Client: My target is an HTH cro/C1-type domain-containing protein: MPIVVDIDVMLARRKMSVGELAERVGITPANLAVLKNGRAKAVRFTTLAALCEVLGCQPGDLLRWEPDERGAEARPGGPAAAEEAVEA

My starting design is a 70-residue minibinder: PSDEEIEAALSELLSNASLEDLELFVNDEEGSLGISSKDGSVEVKAESDEEMERYFKILTREEEEFLRRQ

Predicted structure:
Amino acid sequence: MPIVVDIDVMLARRKMSVGELAERVGITPANLAVLKNGRAKAVRFTTLAALCEVLGCQPGDLLRWEPDERGAEARPGGPAAAEEAVEA
Amino acid sequence: PSDEEIEAALSELLSNASLEDLELFVNDEEGSLGISSKDGSVEVKAESDEEMERYFKILTREEEEFLRRQ
């Protein structure tokens, strides 16, 4: 459930590469890829401001928090499922 | 905590912070999120997906307002 910076749509609309965006924002392509793929634990205010300026949008247009895709369904038990040995 | 308590804490943090020192963060392992600066941080722990989304919206709104004032 990390921070998701949703830039893919904006990059496509502007026909801009991740590398070009990173250069204009002033961060490494690796850092931008971390943000883009939802793996960032933190994002600087300056980075967000620059993204919004280059992409022509607002911070609320880019930032998302997404719940776990598995939703609310229960997770199976761990590897202990073979504990058994109970006989009626 | 209440929205008002979060907003008050952020107002204090942001009033003294420089733009280059500020980060929005999320700690998945703790289920917490907040805004940090070199002088301190405001961090809230969410106990549900609903609270996480609520707090994230508050933090994002405060960030947007801060950037607008710059």

What does the site look like?

Consultant: All structures and binding outcomes here are computed predictions, not assay measurements. The binder's first strand and the loop before it form backbone hydrogen bonds with target K41, V43 and F45. Its second helix covers a largely hydrophobic target surface that includes F45, L48, P59, L63 and W65. Each trial is compared with the reference, the best design so far.

Client: Does F25L+E63H improve predicted binding, or is it a liability?

Consultant: It's a predicted liability. Binder L25 touches target A42 as the phenylalanine does, and H63 adds target P59 to the glutamate's contacts with F45 and L48. However, binder L24 loses side-chain contact with target V43, and binder L67 leaves target A49. Neither mutation can be blamed individually.

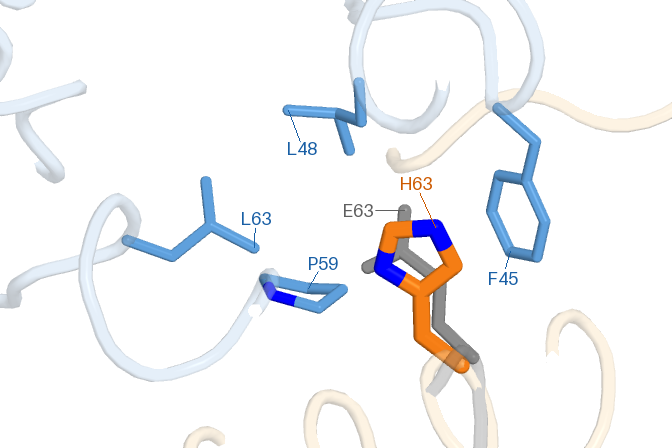
E63H beside target F45, L48, P59 and L63, with the old side chain gray, the new one orange and target residues blue. The close-ups each come from a single predicted structure, whose polar contacts are dashed; the description keeps to bonds found in a majority of the models.

Client: Is T60V worth synthesizing if my goal is tighter binding?

Consultant: No, it's predicted to bind far worse. Binder T60, in the second helix, rests against target L63. Valine swaps its hydroxyl for a methyl group, but the variant can't be placed reliably on the target, so the cause is unclear.

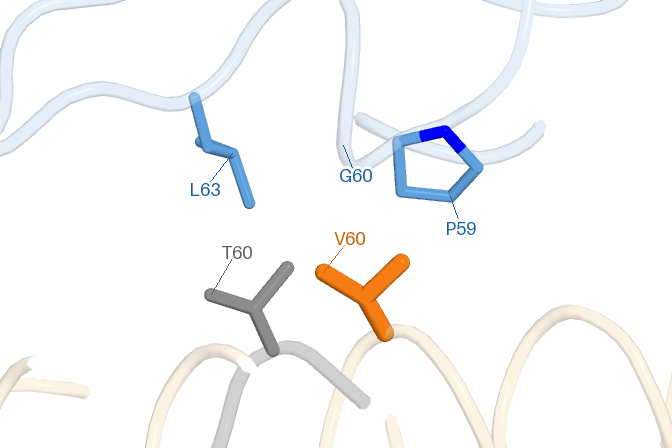
T60V laid onto the reference pose, near target P59, G60 and L63.

Client: Rank K45P against the reference: which should bind more strongly?

Consultant: The reference, by a wide predicted margin. Binder K45, in the third strand, has no consistent target contact, yet the variant's placement becomes uncertain. Proline lacks a backbone NH and may disrupt the sheet supporting the interface.

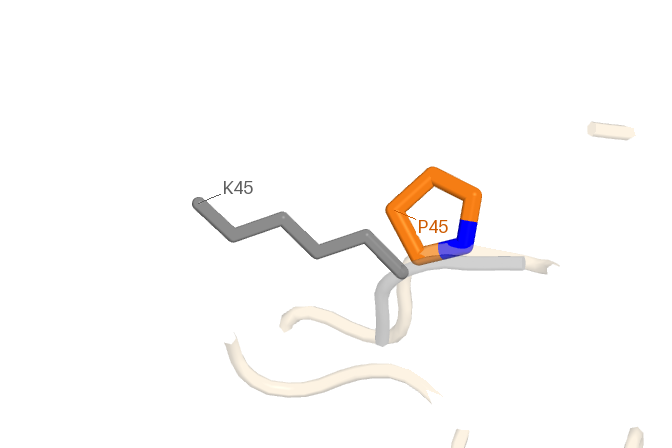
K45P laid onto the reference pose, with no target residue close enough to draw.

Client: How would F56L change engagement with the target?

Consultant: It greatly weakens modelled engagement. Binder F56 reaches from the second helix to target L63, R64 and W65. With the smaller leucine, no dependable binding arrangement emerges, suggesting that this design relies on the ring's coverage.

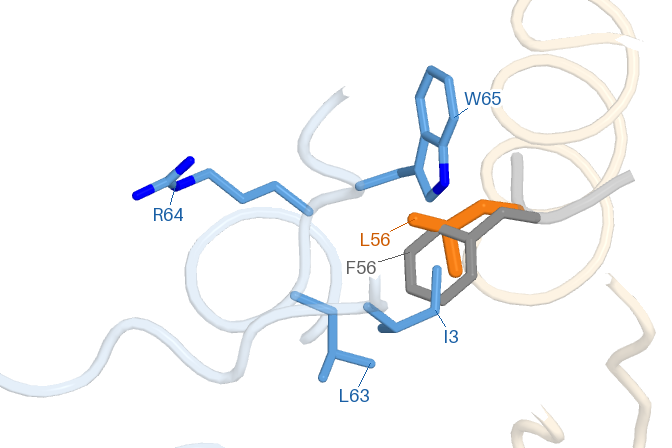
F56L with target I3, L63, R64 and W65.

Client: How does E23R change predicted affinity?

Consultant: It's expected to lower it sharply. Binder E23, in the first strand, lies against target V43 and R44. Arginine might repel R44, although the variant's position is too uncertain to show this.

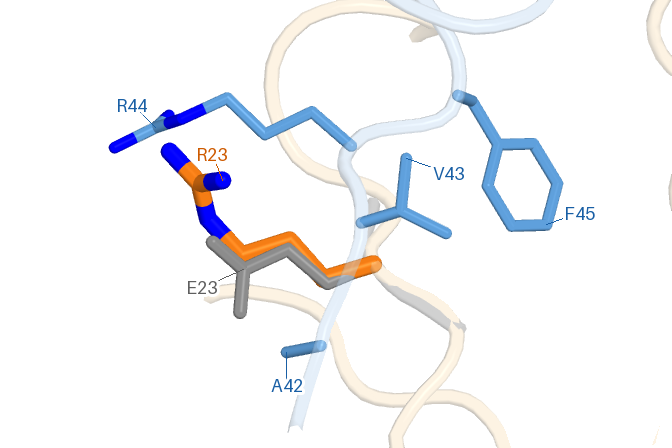
E23R laid onto the reference pose, beside target A42, V43, R44 and F45.

Client: Would E63I hurt how this binder sticks?

Consultant: No, it's predicted to help, and becomes the reference. Binder I63, in the second helix, retains target F45 and L48 and adds P59. Binder L14 also reaches target F45, binder L24 meets target L63, and binder E64 hydrogen-bonds to target G60's backbone. Isoleucine probably suits this nonpolar patch better than charged glutamate. Histidine also reaches P59 in the earlier pair, so that contact alone guarantees nothing.

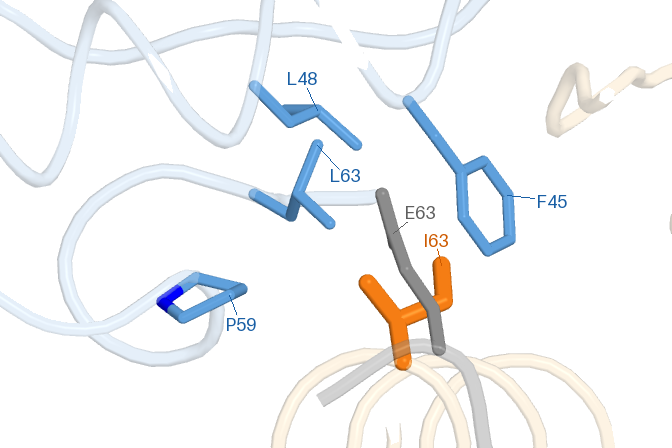
E63I with target F45, L48, P59 and L63.

Client: With I63 in place, does F56L improve binding, or is it a liability?

Consultant: Neither; it's predicted to be neutral, so F56 stays. Leucine keeps target R64 and W65 but loses L63, and binder L24 loses target I3. Meanwhile, binder V26 touches target K41, binder D28 forms a salt bridge with it, and binder T60 reaches target P59. The same mutation is very costly in the starting design, so I63 apparently makes the interface more tolerant.

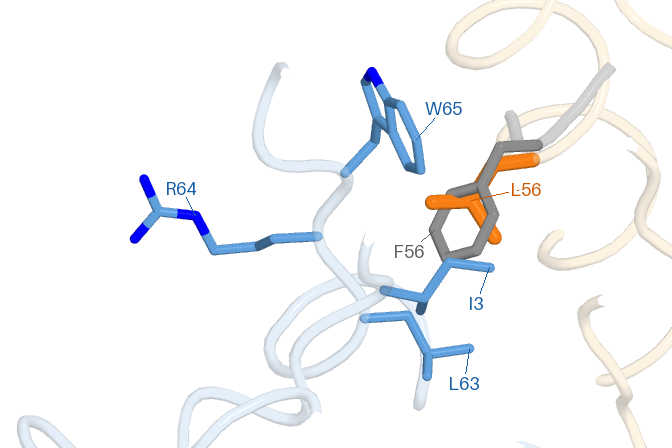
F56L beside target I3, L63, R64 and W65.

Client: Is D28M+I58G worth making for tighter binding?

Consultant: Likely yes: predicted binding improves, and both carry forward. In a binder loop, D28 touches target M1 and hydrogen-bonds to its backbone; methionine instead lies against target P2 and W65. Binder V26, F56 and T60 gain target W65, I3 and L63, respectively. Binder position 58, in the second helix, has no persistent target contact either way. Extra nonpolar coverage is a plausible explanation, but the mutations' contributions can't be separated.

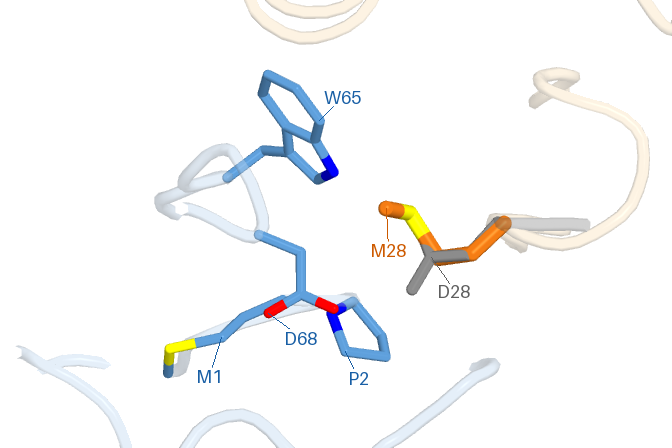
D28M with target M1, P2, W65 and D68.

Client: Which binds more strongly, M52Q or the reference?

Consultant: The reference is predicted to. Binder M52, in the second helix, touches target W65. Glutamine keeps that and adds target M1, while binder V26 gains target K41 and binder F56 loses target I3. A polar amide probably suits the tryptophan surface less well than methionine does.

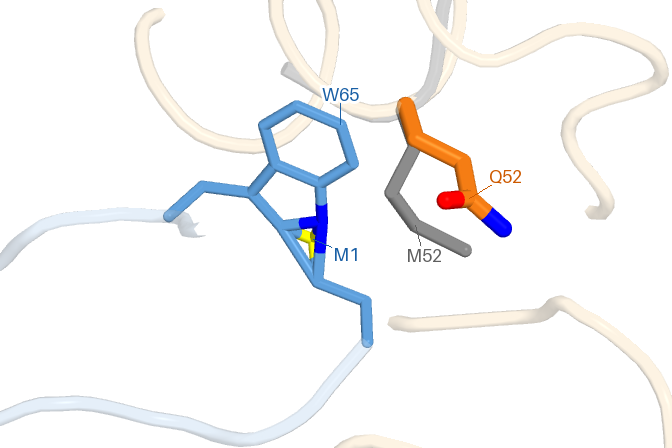
M52Q beside target M1 and W65.

Client: What would F56R do to engagement?

Consultant: It weakens predicted engagement severely. Binder F56 spans target I3, L63, R64 and W65, whereas arginine retains only W65. Binder V26 and D49 also lose target W65, and D49 loses target P67. A flexible, charged side chain seems a poor substitute for the ring on this hydrophobic surface.

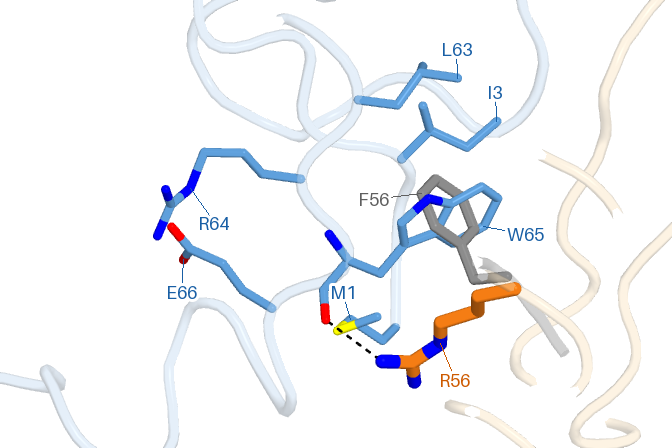
F56R with target M1, I3, L63, R64, W65 and E66.

Client: How does L22V change affinity?

Consultant: Predicted affinity falls a long way. In the loop before the binder's first strand, both residues touch target F45 and share a backbone hydrogen bond with it. But binder E23 loses target V43, and binder T60 loses target L63. The shorter, beta-branched valine may alter how the binder sits.

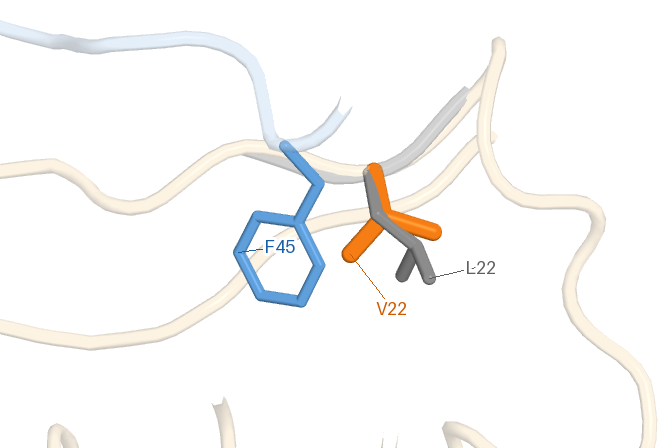
L22V beside target F45.

Client: Would E53R hurt the binder's hold?

Consultant: No, it's expected to help, and joins the reference. Both side chains touch target W65 from the binder's second helix. The charge reverses, but the unchanged contacts don't explain the gain.

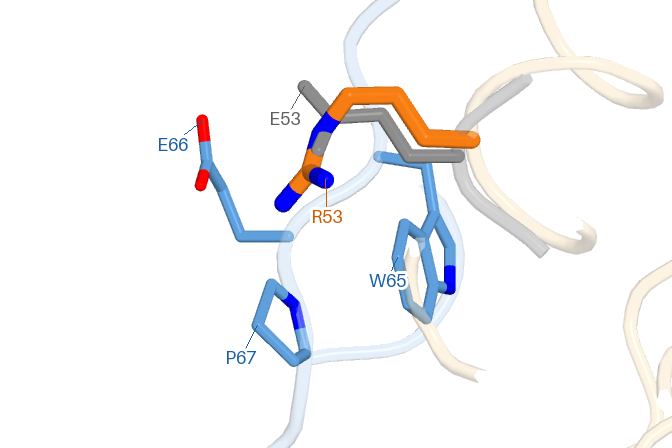
E53R with target W65, E66 and P67.

Client: Is F56W an improvement or a liability?

Consultant: A large liability for predicted binding. Tryptophan keeps target I3, L63 and W65 but loses R64. Binder V26 and T60 lose target W65 and L63, respectively, and binder E20's backbone hydrogen bond to target R44 disappears. The larger ring may crowd its neighbours, so aromatic character alone seems insufficient.

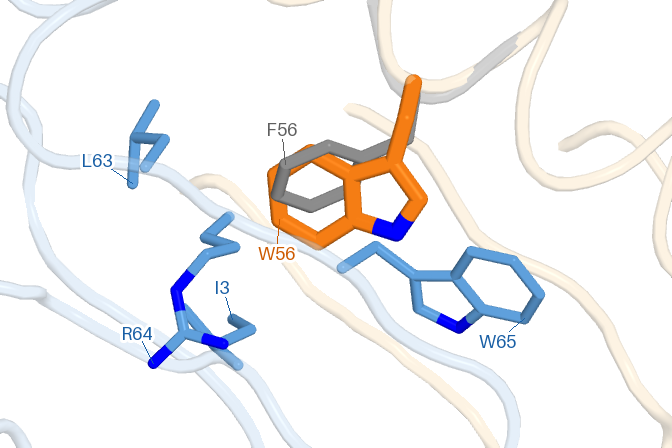
F56W among target I3, L63, R64 and W65.

Client: Should I synthesize L67P for tighter binding?

Consultant: No, it's predicted to bind much worse. Binder L67 touches target A49 near the end of the second helix. The variant has no trustworthy placement; proline may distort the helix as well as remove leucine's nonpolar reach.

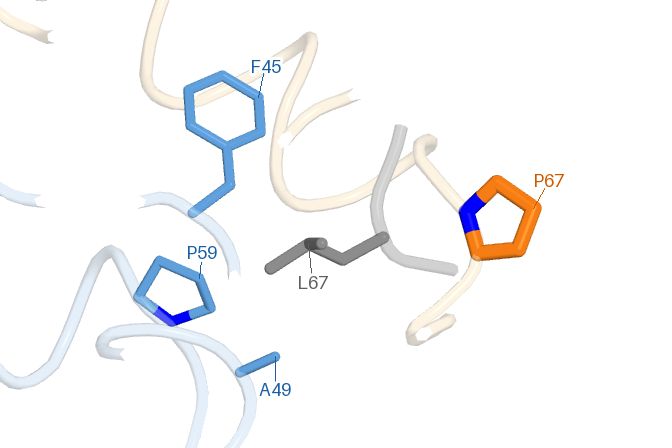
L67P laid onto the reference pose, near target F45, A49 and P59.

Client: Rank R53V against the reference: which binds more strongly?

Consultant: The variant appears stronger in the prediction and becomes the reference. Valine keeps arginine's contact with target W65, although binder E20 loses its backbone hydrogen bond to target R44. Since valine surpasses arginine, which surpasses glutamate, positive charge isn't required. Removing the acid near target E66 may help, and a compact nonpolar group may suit W65 better still.

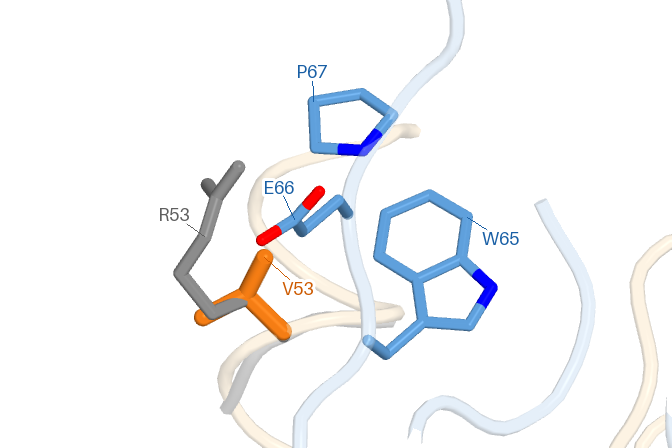
R53V with target W65, E66 and P67.

Client: How would E64Q change engagement?

Consultant: It leaves modelled engagement about the same, so E64 stays. From the binder's second helix, both residues touch target P59 and hydrogen-bond to target G60's backbone. Glutamine adds target Q58, while binder I63 loses P59. The charge looks dispensable when the hydrogen bond survives.

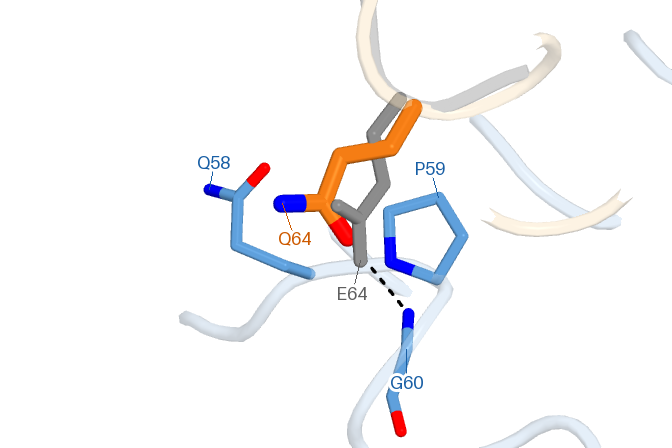
E64Q beside target Q58, P59 and G60.

Client: What does F66R do to affinity?

Consultant: It's predicted to lower it greatly. Binder F66, late in the second helix, meets target F45, and so does arginine. The only other change separates binder E23 from like-charged target E87, which shouldn't hurt. The likely cost is replacing an aromatic partner for F45 with a charged one.

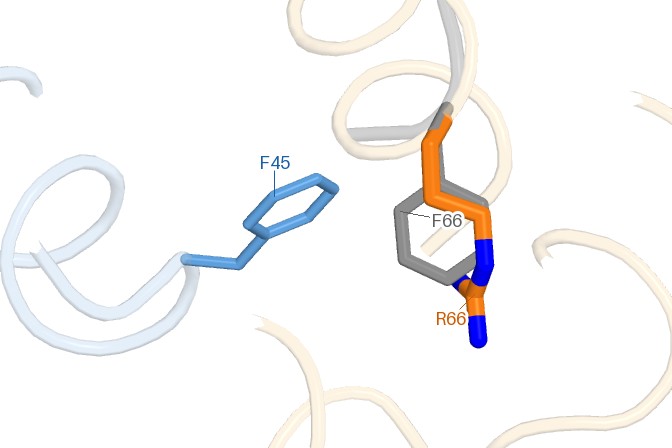
F66R next to target F45.

Client: Would F25W+V53I hurt binding?

Consultant: No, no real effect is predicted, and neither is kept. Binder positions 25 and 53 still touch target A42 and W65, respectively, so the added bulk finds no new partners. Binder E23 loses its contacts with target V43 and R44, including a salt bridge to R44. The mutations could each be neutral or offset one another.

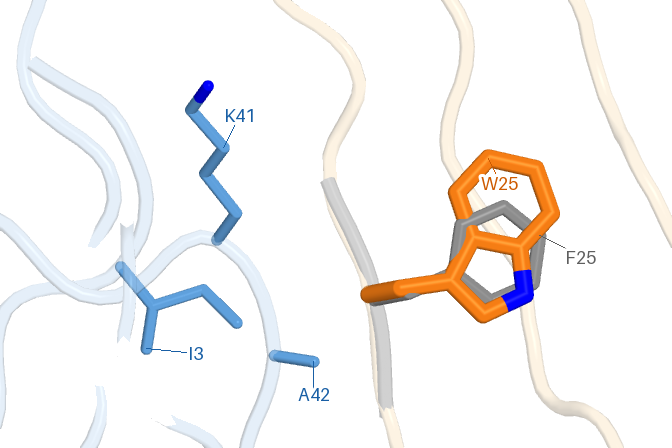
F25W with target I3, K41 and A42.

Client: On the current reference, does T60V improve binding, or is it a liability?

Consultant: It's a predicted liability, though milder than in the starting design. Threonine and valine both touch target P59 and L63, and the only loss is binder E23's proximity to target E87. The contacts don't explain the drop, but both trials favor threonine over its similarly sized nonpolar counterpart.

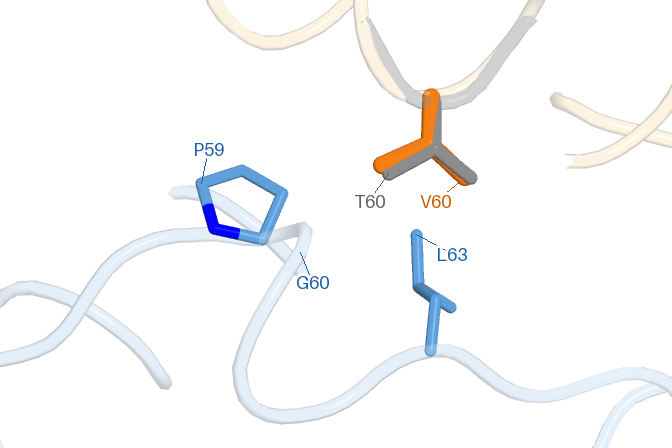
T60V beside target P59, G60 and L63.

Client: Which design is best overall?

Consultant: The one carrying D28M+E53V+I58G+E63I, predicted to bind far better than the start, with a confidently modelled interface. Its sequence is: PSDEEIEAALSELLSNASLEDLELFVNMEEGSLGISSKDGSVEVKAESDEEMVRYFKGLTREIEEFLRRQ

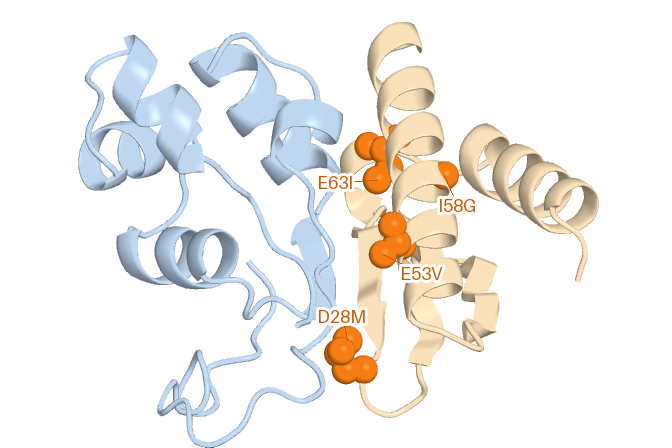
The whole final complex, with the target pale blue, the binder pale orange and side chains that differ from the start as orange spheres.

Client: What does this target want from a binder?

Consultant: The predictions favor backbone pairing with target K41, V43 and F45, supplied by binder V26, L24 and L22, with hydrophobic coverage of two patches.

Around target F45, they favor leucine over valine at binder position 22, isoleucine over glutamate at 63, and phenylalanine over arginine at 66. Around target W65, they favor methionine at binder position 52, a compact nonpolar residue at 53, and phenylalanine at 56, where leucine is tolerated only with I63 present. Binder M28 extends this coverage, though its benefit is seen only together with G58.

Some polar residues also have a place. Binder E23 complements target R44, position 60 prefers threonine to valine, and either glutamate or glutamine at 64 can hydrogen-bond to target G60.

The predictions argue against arginine at binder positions 23, 56 and 66, glutamine at 52, tryptophan at 56, and proline at strand position 45 or helix position 67. Keeping a contact is often not enough: the side chain's size and polarity also have to suit the surface it meets.